Side-chain substitutions in a minibinder for an ECF sigma factor

The target is an RNA polymerase sigma-70 factor (ECF subfamily) from Catenuloplanes indicus, possibly one domain of it: MSRMGLAVVSDDGGAAWEAELSTSYEVFYREACPVIIRHLLRVHPDRGLIEDAVHEAFIVALRKWAQVREYDVPMAWVRKVARRHLNTVIEQRGNRIEVDLEEAHEQLRVEPSTDLEVEELIIQALQRLPLRQREVMALVFDQYTDREIALELDLQVSTVQQYKSKAHSTLREMGLDDGSRSDRGEKS

The starting design is a 65-residue minibinder: SPMEPVAKILIERIGRAKSPETKKDARDVFLEIYKNANKAEREEYKKLAIEIIGGYEELEIEKVE

Predicted starting complex, target first:
């Protein structure tokens, strides 16, 4: 018996259960996909690669949806899967992603809003950071706490704090911060 | 059809993905859905493919028909 691979469907055989799983998956996909894409663009601003990695992760989630929907934080699980796929692709292409910030910016021919201009500055600044610091700071700009970042990246809280300190120093030298400090001449 | 929301997502990936592996993975899941669909649902999915990606050749539905 080969029904669609939602793991719990074949025993019930019920179209109502199939429809519920399909609908709940679509609701999750529509809510989570843009959030995960925005987050990962801060780490690796190649939209094509990010979309491929994210949607590959959603295909994995679909095959396991009956299980994944019951996890404490399904979005975090999918994000980790997407990051793993993305990192694999990056290694196959070489050691670094080269960012074409001008091409990404050019897709905004209408006068961009202040929020879009700020997001592009964040992406640009984060590309100056080593990968580990960049991953931490991408979550800082999404307002994650140190503990949440540690759980997300499988790090100790003290390690997150060290990466934040290093990234903060680098961003301050470039005149950019995570928005938590003023530039009122605290340092010269 | 009850699987239309998922089928639409998969069709989009089949047409838009850059990597052959991502296309294949999306297609494999789509073909599982297509294989279990009745005639009316199969026609619906072909229409969705025409609307979304301009045709249904990339779905490779001949593999399960």
């Amino acid at each position: 018996m080969s029904r669609m691979g939602l793991a719990v469907v074949s025993d019930d055989g019920g179209a109502a259960w199939e429809a519920e799983l399909s609908t709940s998956y679509e609701v999750f996909y529509r809510e989570a996909c843009p959030v995960i894409i925005r987050h990962l663009l801060r780490v690796h601003p190649d939209r094509g690669l990010i979309e491929d990695a994210v949607h590959e992760a959603f295909i994995v989630a679909l095959r396991k949806w009956a299980q994944v929907r019951e996890y404490d934080v399904p979005m975090a699980w999918v994000r980790k899967v997407a990051r793993r796929h993305l990192n694999t692709v990056i290694e196959q292409r070489g050691n670094r992603i080269e960012v074409d910030l001008e091409e990404a910016h050019e897709q905004l021919r209408v006068e961009p809003s202040t929020d879009l201009e700020v997001e592009e500055l964040i992406i640009q600044a984060l590309q100056r950071l080593p990968l580990r610091q960049r991953e931490v700071m991408a979550l800082v700009f999404d307002q994650y706490t140190d503990r949440e970042i540690a759980l997300e990246l499988d790090l100790q809280v003290s390690t997150v704090q060290q990466y934040k300190s290093k990234a903060h120093s680098t961003l301050r030298e470039m005149g950019l911060d995570d928005g938590s400090r003023s530039d009122r001449g605290e340092k010269s | 059809s009850p699987m239309e929301p998922v089928a639409k997502i998969l069709i989009e990936r089949i047409g838009r993905a850059k990597s052959p592996e991502t296309k294949k993975d999306a297609r494999d899941v789509f073909l599982e859905i297509y294989k279990n669909a009745n005639k009316a649902e199969r026609e619906e999915y072909k229409k969705l493919a025409i609307e979304i990606i301009g045709g249904y050749e990339e779905l490779e539905i001949e593999k399960v028909e």

The site is largely helical. One stretch of the target presents Ser22, Tyr25, Glu26, Tyr29 and Arg30. Another presents the acidic Glu51, Asp52 and Glu56, together with His55, Ile59, Leu62 and Arg63. The binder meets them with its first two helices and the adjoining loops.

All structures and outcomes here come from computational prediction, not from experiment. Each round substitutes one binder residue and compares the result with the baseline, the best design so far.

Round 1. Ser19Ala ranks far lower than the starting design and is discarded. Binder Ser19, in the loop between the helices, makes a backbone hydrogen bond to target Asp52, whereas the variant cannot be placed reliably on the target. Alanine has the same backbone, so this contact alone does not explain the loss. The serine hydroxyl may help hold the loop in shape.

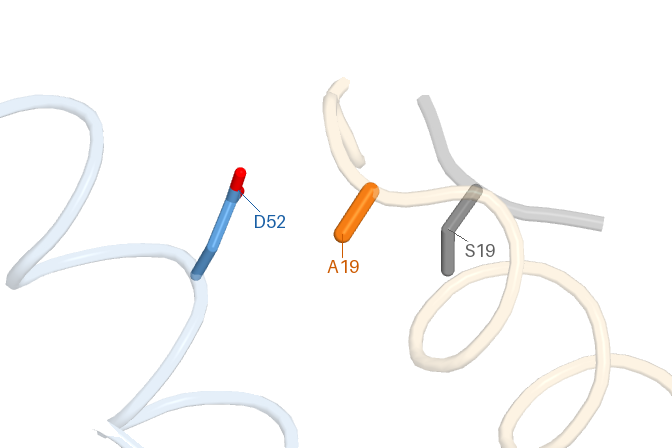
Ser19Ala near target Asp52, with the old side chain in gray, the new one in orange and target residues in blue. Each close-up shows one of several predicted models, with close polar atoms joined by dashes; the discussion ignores those that don't recur across predictions.

Round 2. Ala26Asp is computed to be strongly unfavorable. Binder Ala26, in helix 2, only grazes target Ile59, and with aspartate the model finds no convincing arrangement of the complex. A carboxylate is probably costly beside a hydrophobic side chain and near an acidic surface. Alanine stays.

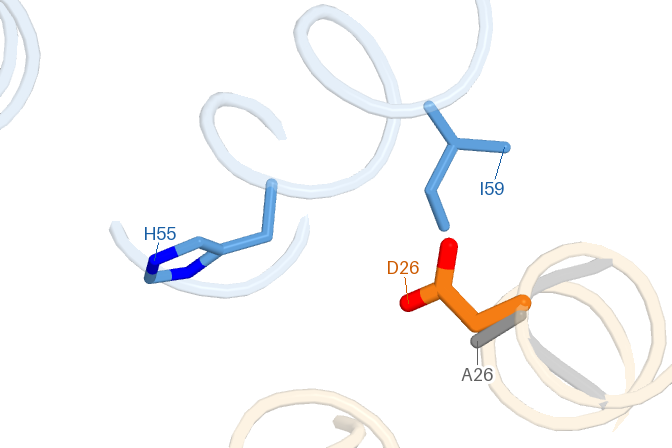
Ala26Asp superimposed on the earlier pose, with target His55 and Ile59.

Round 3. Asp25Gly ranks higher and becomes the baseline. Binder Asp25, in helix 2, lies against target Glu56, bringing two negative charges together. Glycine gives up that contact and just brushes target Ile59. Relief of repulsion is the likely benefit, apparently enough to outweigh glycine's usual cost in a helix.

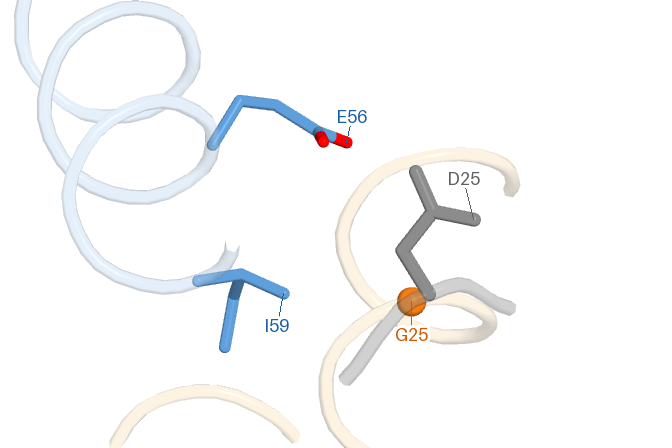
Asp25Gly with target Glu56 and Ile59.

Round 4. Lys8Met ranks far lower, so lysine is kept. Binder Lys8, in helix 1, sits close to the likewise positive target Arg30. Removing its charge might seem helpful, yet the methionine variant has no dependable docked structure. The contacts do not account for this result.

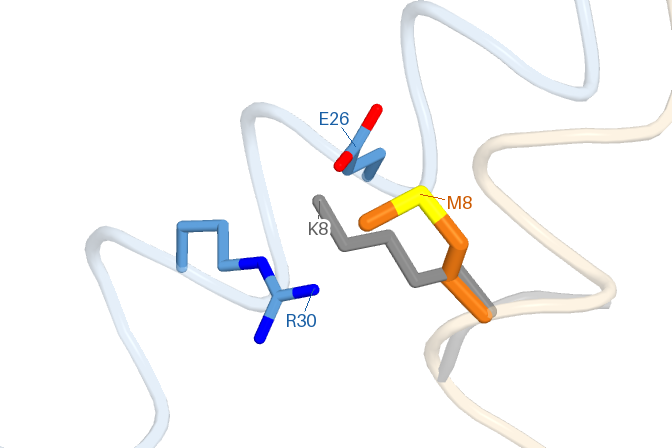
Lys8Met superimposed on the earlier pose, with target Glu26 and Arg30.

Round 5. Thr22Ile is computed to be highly unfavorable and is dropped. Binder Thr22, early in helix 2, rests on target Glu56 and hydrogen-bonds to it through both backbone and side chain. With isoleucine, the binder's placement becomes uncertain. The new side chain is larger and has no hydroxyl to offer the carboxylate, and either difference could matter.

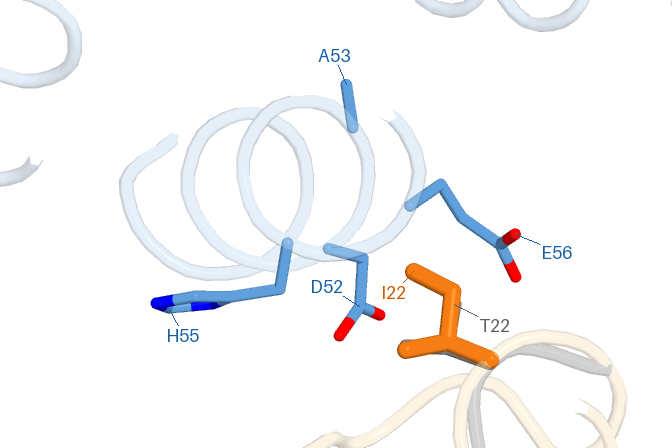
Thr22Ile superimposed on the earlier pose, with target Asp52, Ala53, His55 and Glu56.

Round 6. Gly25Gln leaves the ranking about level, and the baseline retains glycine. The light touch on target Ile59 gives way to packing against target Glu56, while binder Pro2 gains a contact with target Ala15. Glutamine reaches the same residue that aspartate did, but is neutral. This suggests that the gain in round 3 comes from removing charge rather than bulk.

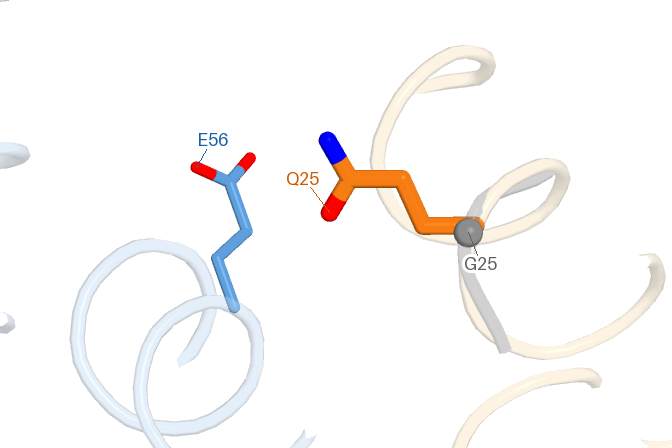
Gly25Gln with target Glu56.

Round 7. With Thr22Val, the design ranks far lower and is set aside. The bonds from binder Thr22 to target Glu56 are again at stake, and no trustworthy complex emerges. Valine is nearly the same size as threonine, with a methyl in place of the hydroxyl, so the missing polar group is a better explanation than crowding.

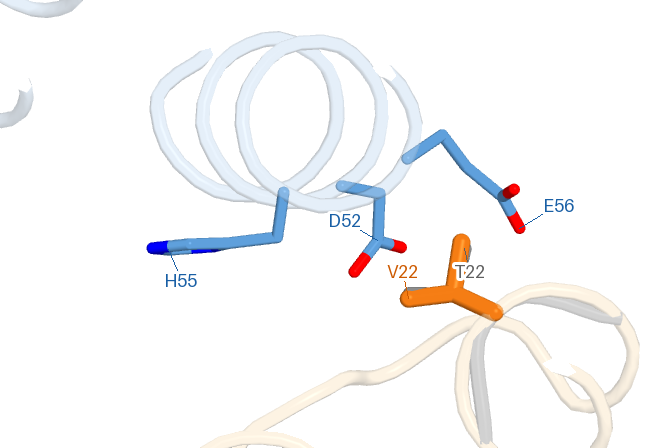
Thr22Val superimposed on the earlier pose, with target Asp52, His55 and Glu56.

Round 8. Pro5Leu ranks far below the baseline and is not kept. Binder Pro5, near the start of helix 1, fits against target Ser22 and Glu26. The leucine variant does not settle into a well-defined position, perhaps because its longer side chain cannot fit where the helices meet.

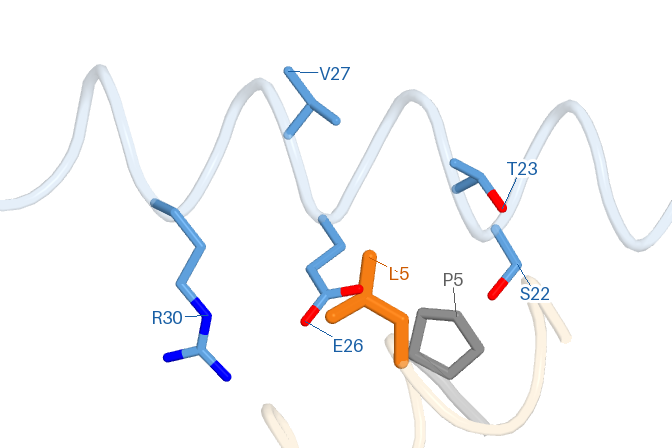
Pro5Leu superimposed on the earlier pose, with target Ser22, Thr23, Glu26, Val27 and Arg30.

Round 9. Pro5His is computed to be very unfavorable, and proline remains. Histidine could in principle hydrogen-bond to target Ser22 or Glu26, against which proline packs, but the predicted docking is unreliable. Polar and nonpolar replacements fare alike, pointing either to limited room or to a need for proline's rigid ring.

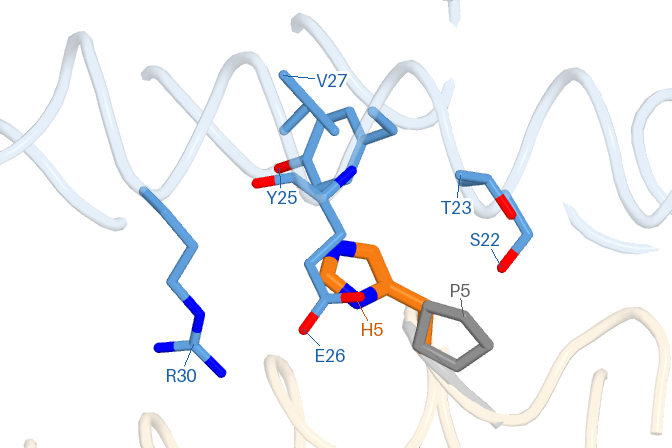
Pro5His superimposed on the earlier pose, with target Ser22, Thr23, Tyr25, Glu26, Val27 and Arg30.

Round 10. Arg13Ile ranks far higher and joins Gly25 in the new baseline. Binder Arg13, in helix 1, hydrogen-bonds to target Tyr29 and His55 and packs against the histidine. Isoleucine preserves only the packing. Elsewhere, binder Ser19 gains a side-chain hydrogen bond to target Asp52, and binder Val6 loses contact with target Tyr25. A compact hydrophobic group may suit this spot better than a flexible, charged one that must shed water, and may let the loop seat more closely.

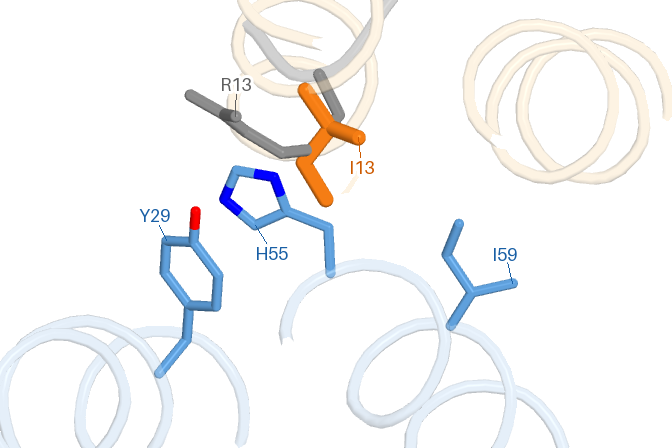
Arg13Ile with target Tyr29, His55 and Ile59.

Round 11. Pro5Ala makes little difference to the ranking, so the baseline is unchanged. Alanine still contacts target Glu26, though no longer target Ser22. The proline ring thus appears dispensable here, and size is the likelier problem with leucine and histidine, although those were tried on an earlier baseline.

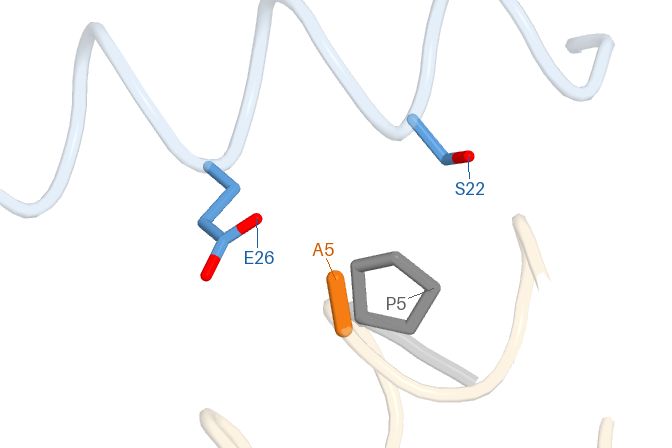
Pro5Ala with target Ser22 and Glu26.

Round 12. Ala17Tyr ranks lower and is not carried forward. Binder Ala17, in the connecting loop, makes only marginal contact with target Asp52. Tyrosine packs against target Glu51 and His55 and hydrogen-bonds to the latter, while binder Val6 and Val29 pick up target Tyr25 and Leu62, respectively. However, binder Lys18 and Ser19 lose all their hydrogen bonds to Asp52. The large ring seems to win its contacts by displacing the loop from a more valuable partner.

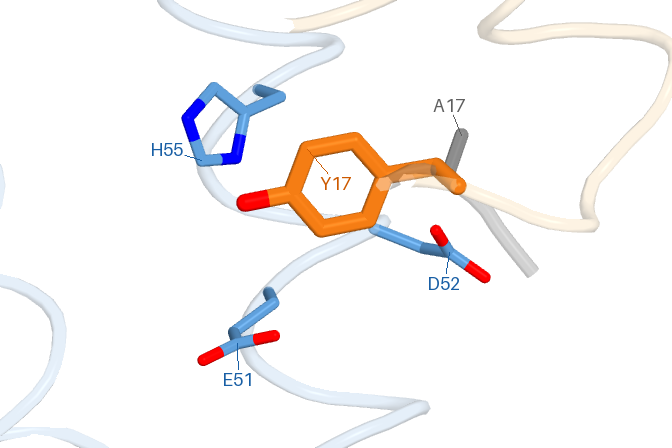
Ala17Tyr with target Glu51, Asp52 and His55.

Round 13. Glu12Lys is computed to be unfavorable, and glutamate is retained. Binder Glu12, in helix 1, forms a salt bridge with target Arg30. Lysine loses the bridge and merely skims target Tyr29. Binder Val6 regains target Tyr25, but this apparently cannot make up for the broken charge pair.

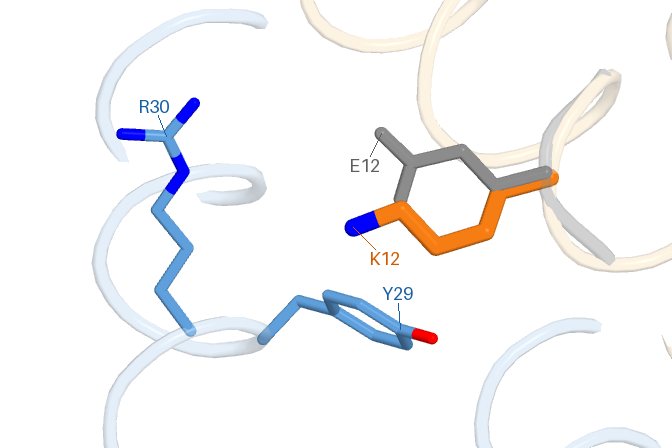
Glu12Lys with target Tyr29 and Arg30.

Round 14. Ala17Val ranks below the baseline, which keeps alanine. Valine turns a faint touch on target Asp52 into packing against both Asp52 and His55. Binder Arg16 and Thr22 also gain contact with His55. Binder Ser19 now packs against Asp52 but loses its side-chain hydrogen bond to it, and Thr22 no longer rests on that aspartate. As with tyrosine, added bulk appears to disturb the polar contacts around the loop.

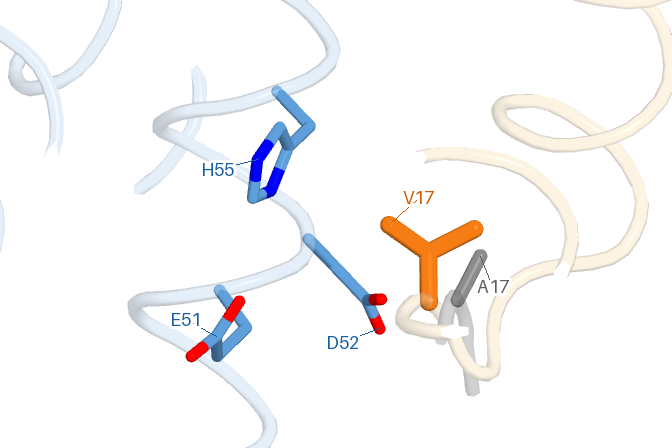
Ala17Val with target Glu51, Asp52 and His55.

Round 15. Thr22Ile, now made on the baseline containing Ile13, ranks lower and is not adopted. This time the complex can be placed, and isoleucine packs against target Asp52 and Glu56 as threonine does. Both hydrogen bonds to Glu56 disappear, as does the side-chain bond from binder Ser19 to Asp52, while binder Val6 recovers target Tyr25. Together with rounds 5 and 7, this suggests that packing cannot replace the threonine hydroxyl.

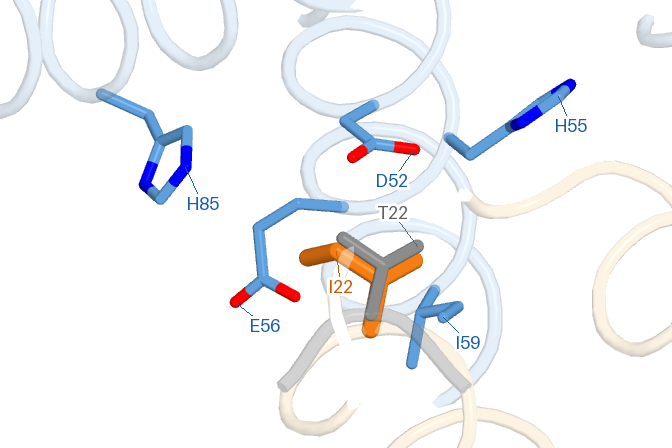
Thr22Ile with target Asp52, His55, Glu56, Ile59 and His85.

The best design overall carries Arg13Ile + Asp25Gly. It ranks far higher than the starting design, and its interface is predicted with confidence.

Final sequence: SPMEPVAKILIEIIGRAKSPETKKGARDVFLEIYKNANKAEREEYKKLAIEIIGGYEELEIEKVE

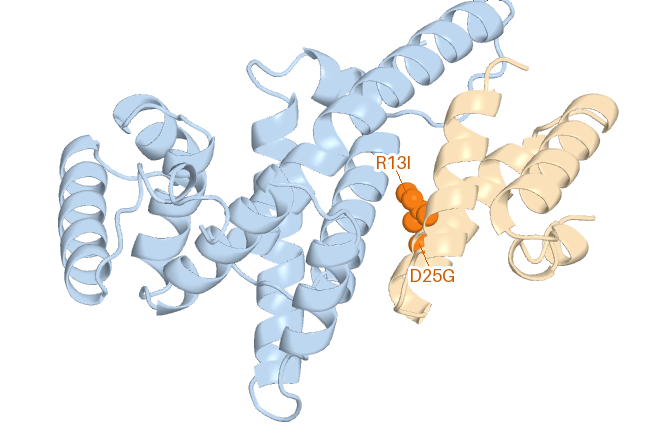
The final complex, with the target in pale blue, the binder in pale orange and the side chains that differ from the start as orange spheres.

Against the target's acidic patch, the predictions favor small hydrogen-bonding residues: binder Ser19 for Asp52, supported by the backbone of Lys18, and binder Thr22 for Glu56. Binder position 17 does best as alanine, since larger residues add contacts but cost bonds to Asp52. Position 25 is better neutral, as glycine or glutamine, and position 26 prefers alanine to aspartate.

Along helix 1, they favor hydrophobic isoleucine at binder position 13 against target His55, a small proline or alanine at 5, and glutamate at 12 to pair with target Arg30. Lys8 is preferred to methionine, for unclear reasons. Other modelled contacts are untested by substitution: binder Pro2, Val6, Ile9, Leu10 and Val29 supply packing, while binder Arg16 and Glu32 form salt bridges with target Glu51 and Arg63. The changes computed to be unfavorable, and so worth avoiding, include acidic residues at binder positions 25 and 26, bulk at 5 and 17, charge reversal at 12, and loss of the hydroxyl at 19 or 22.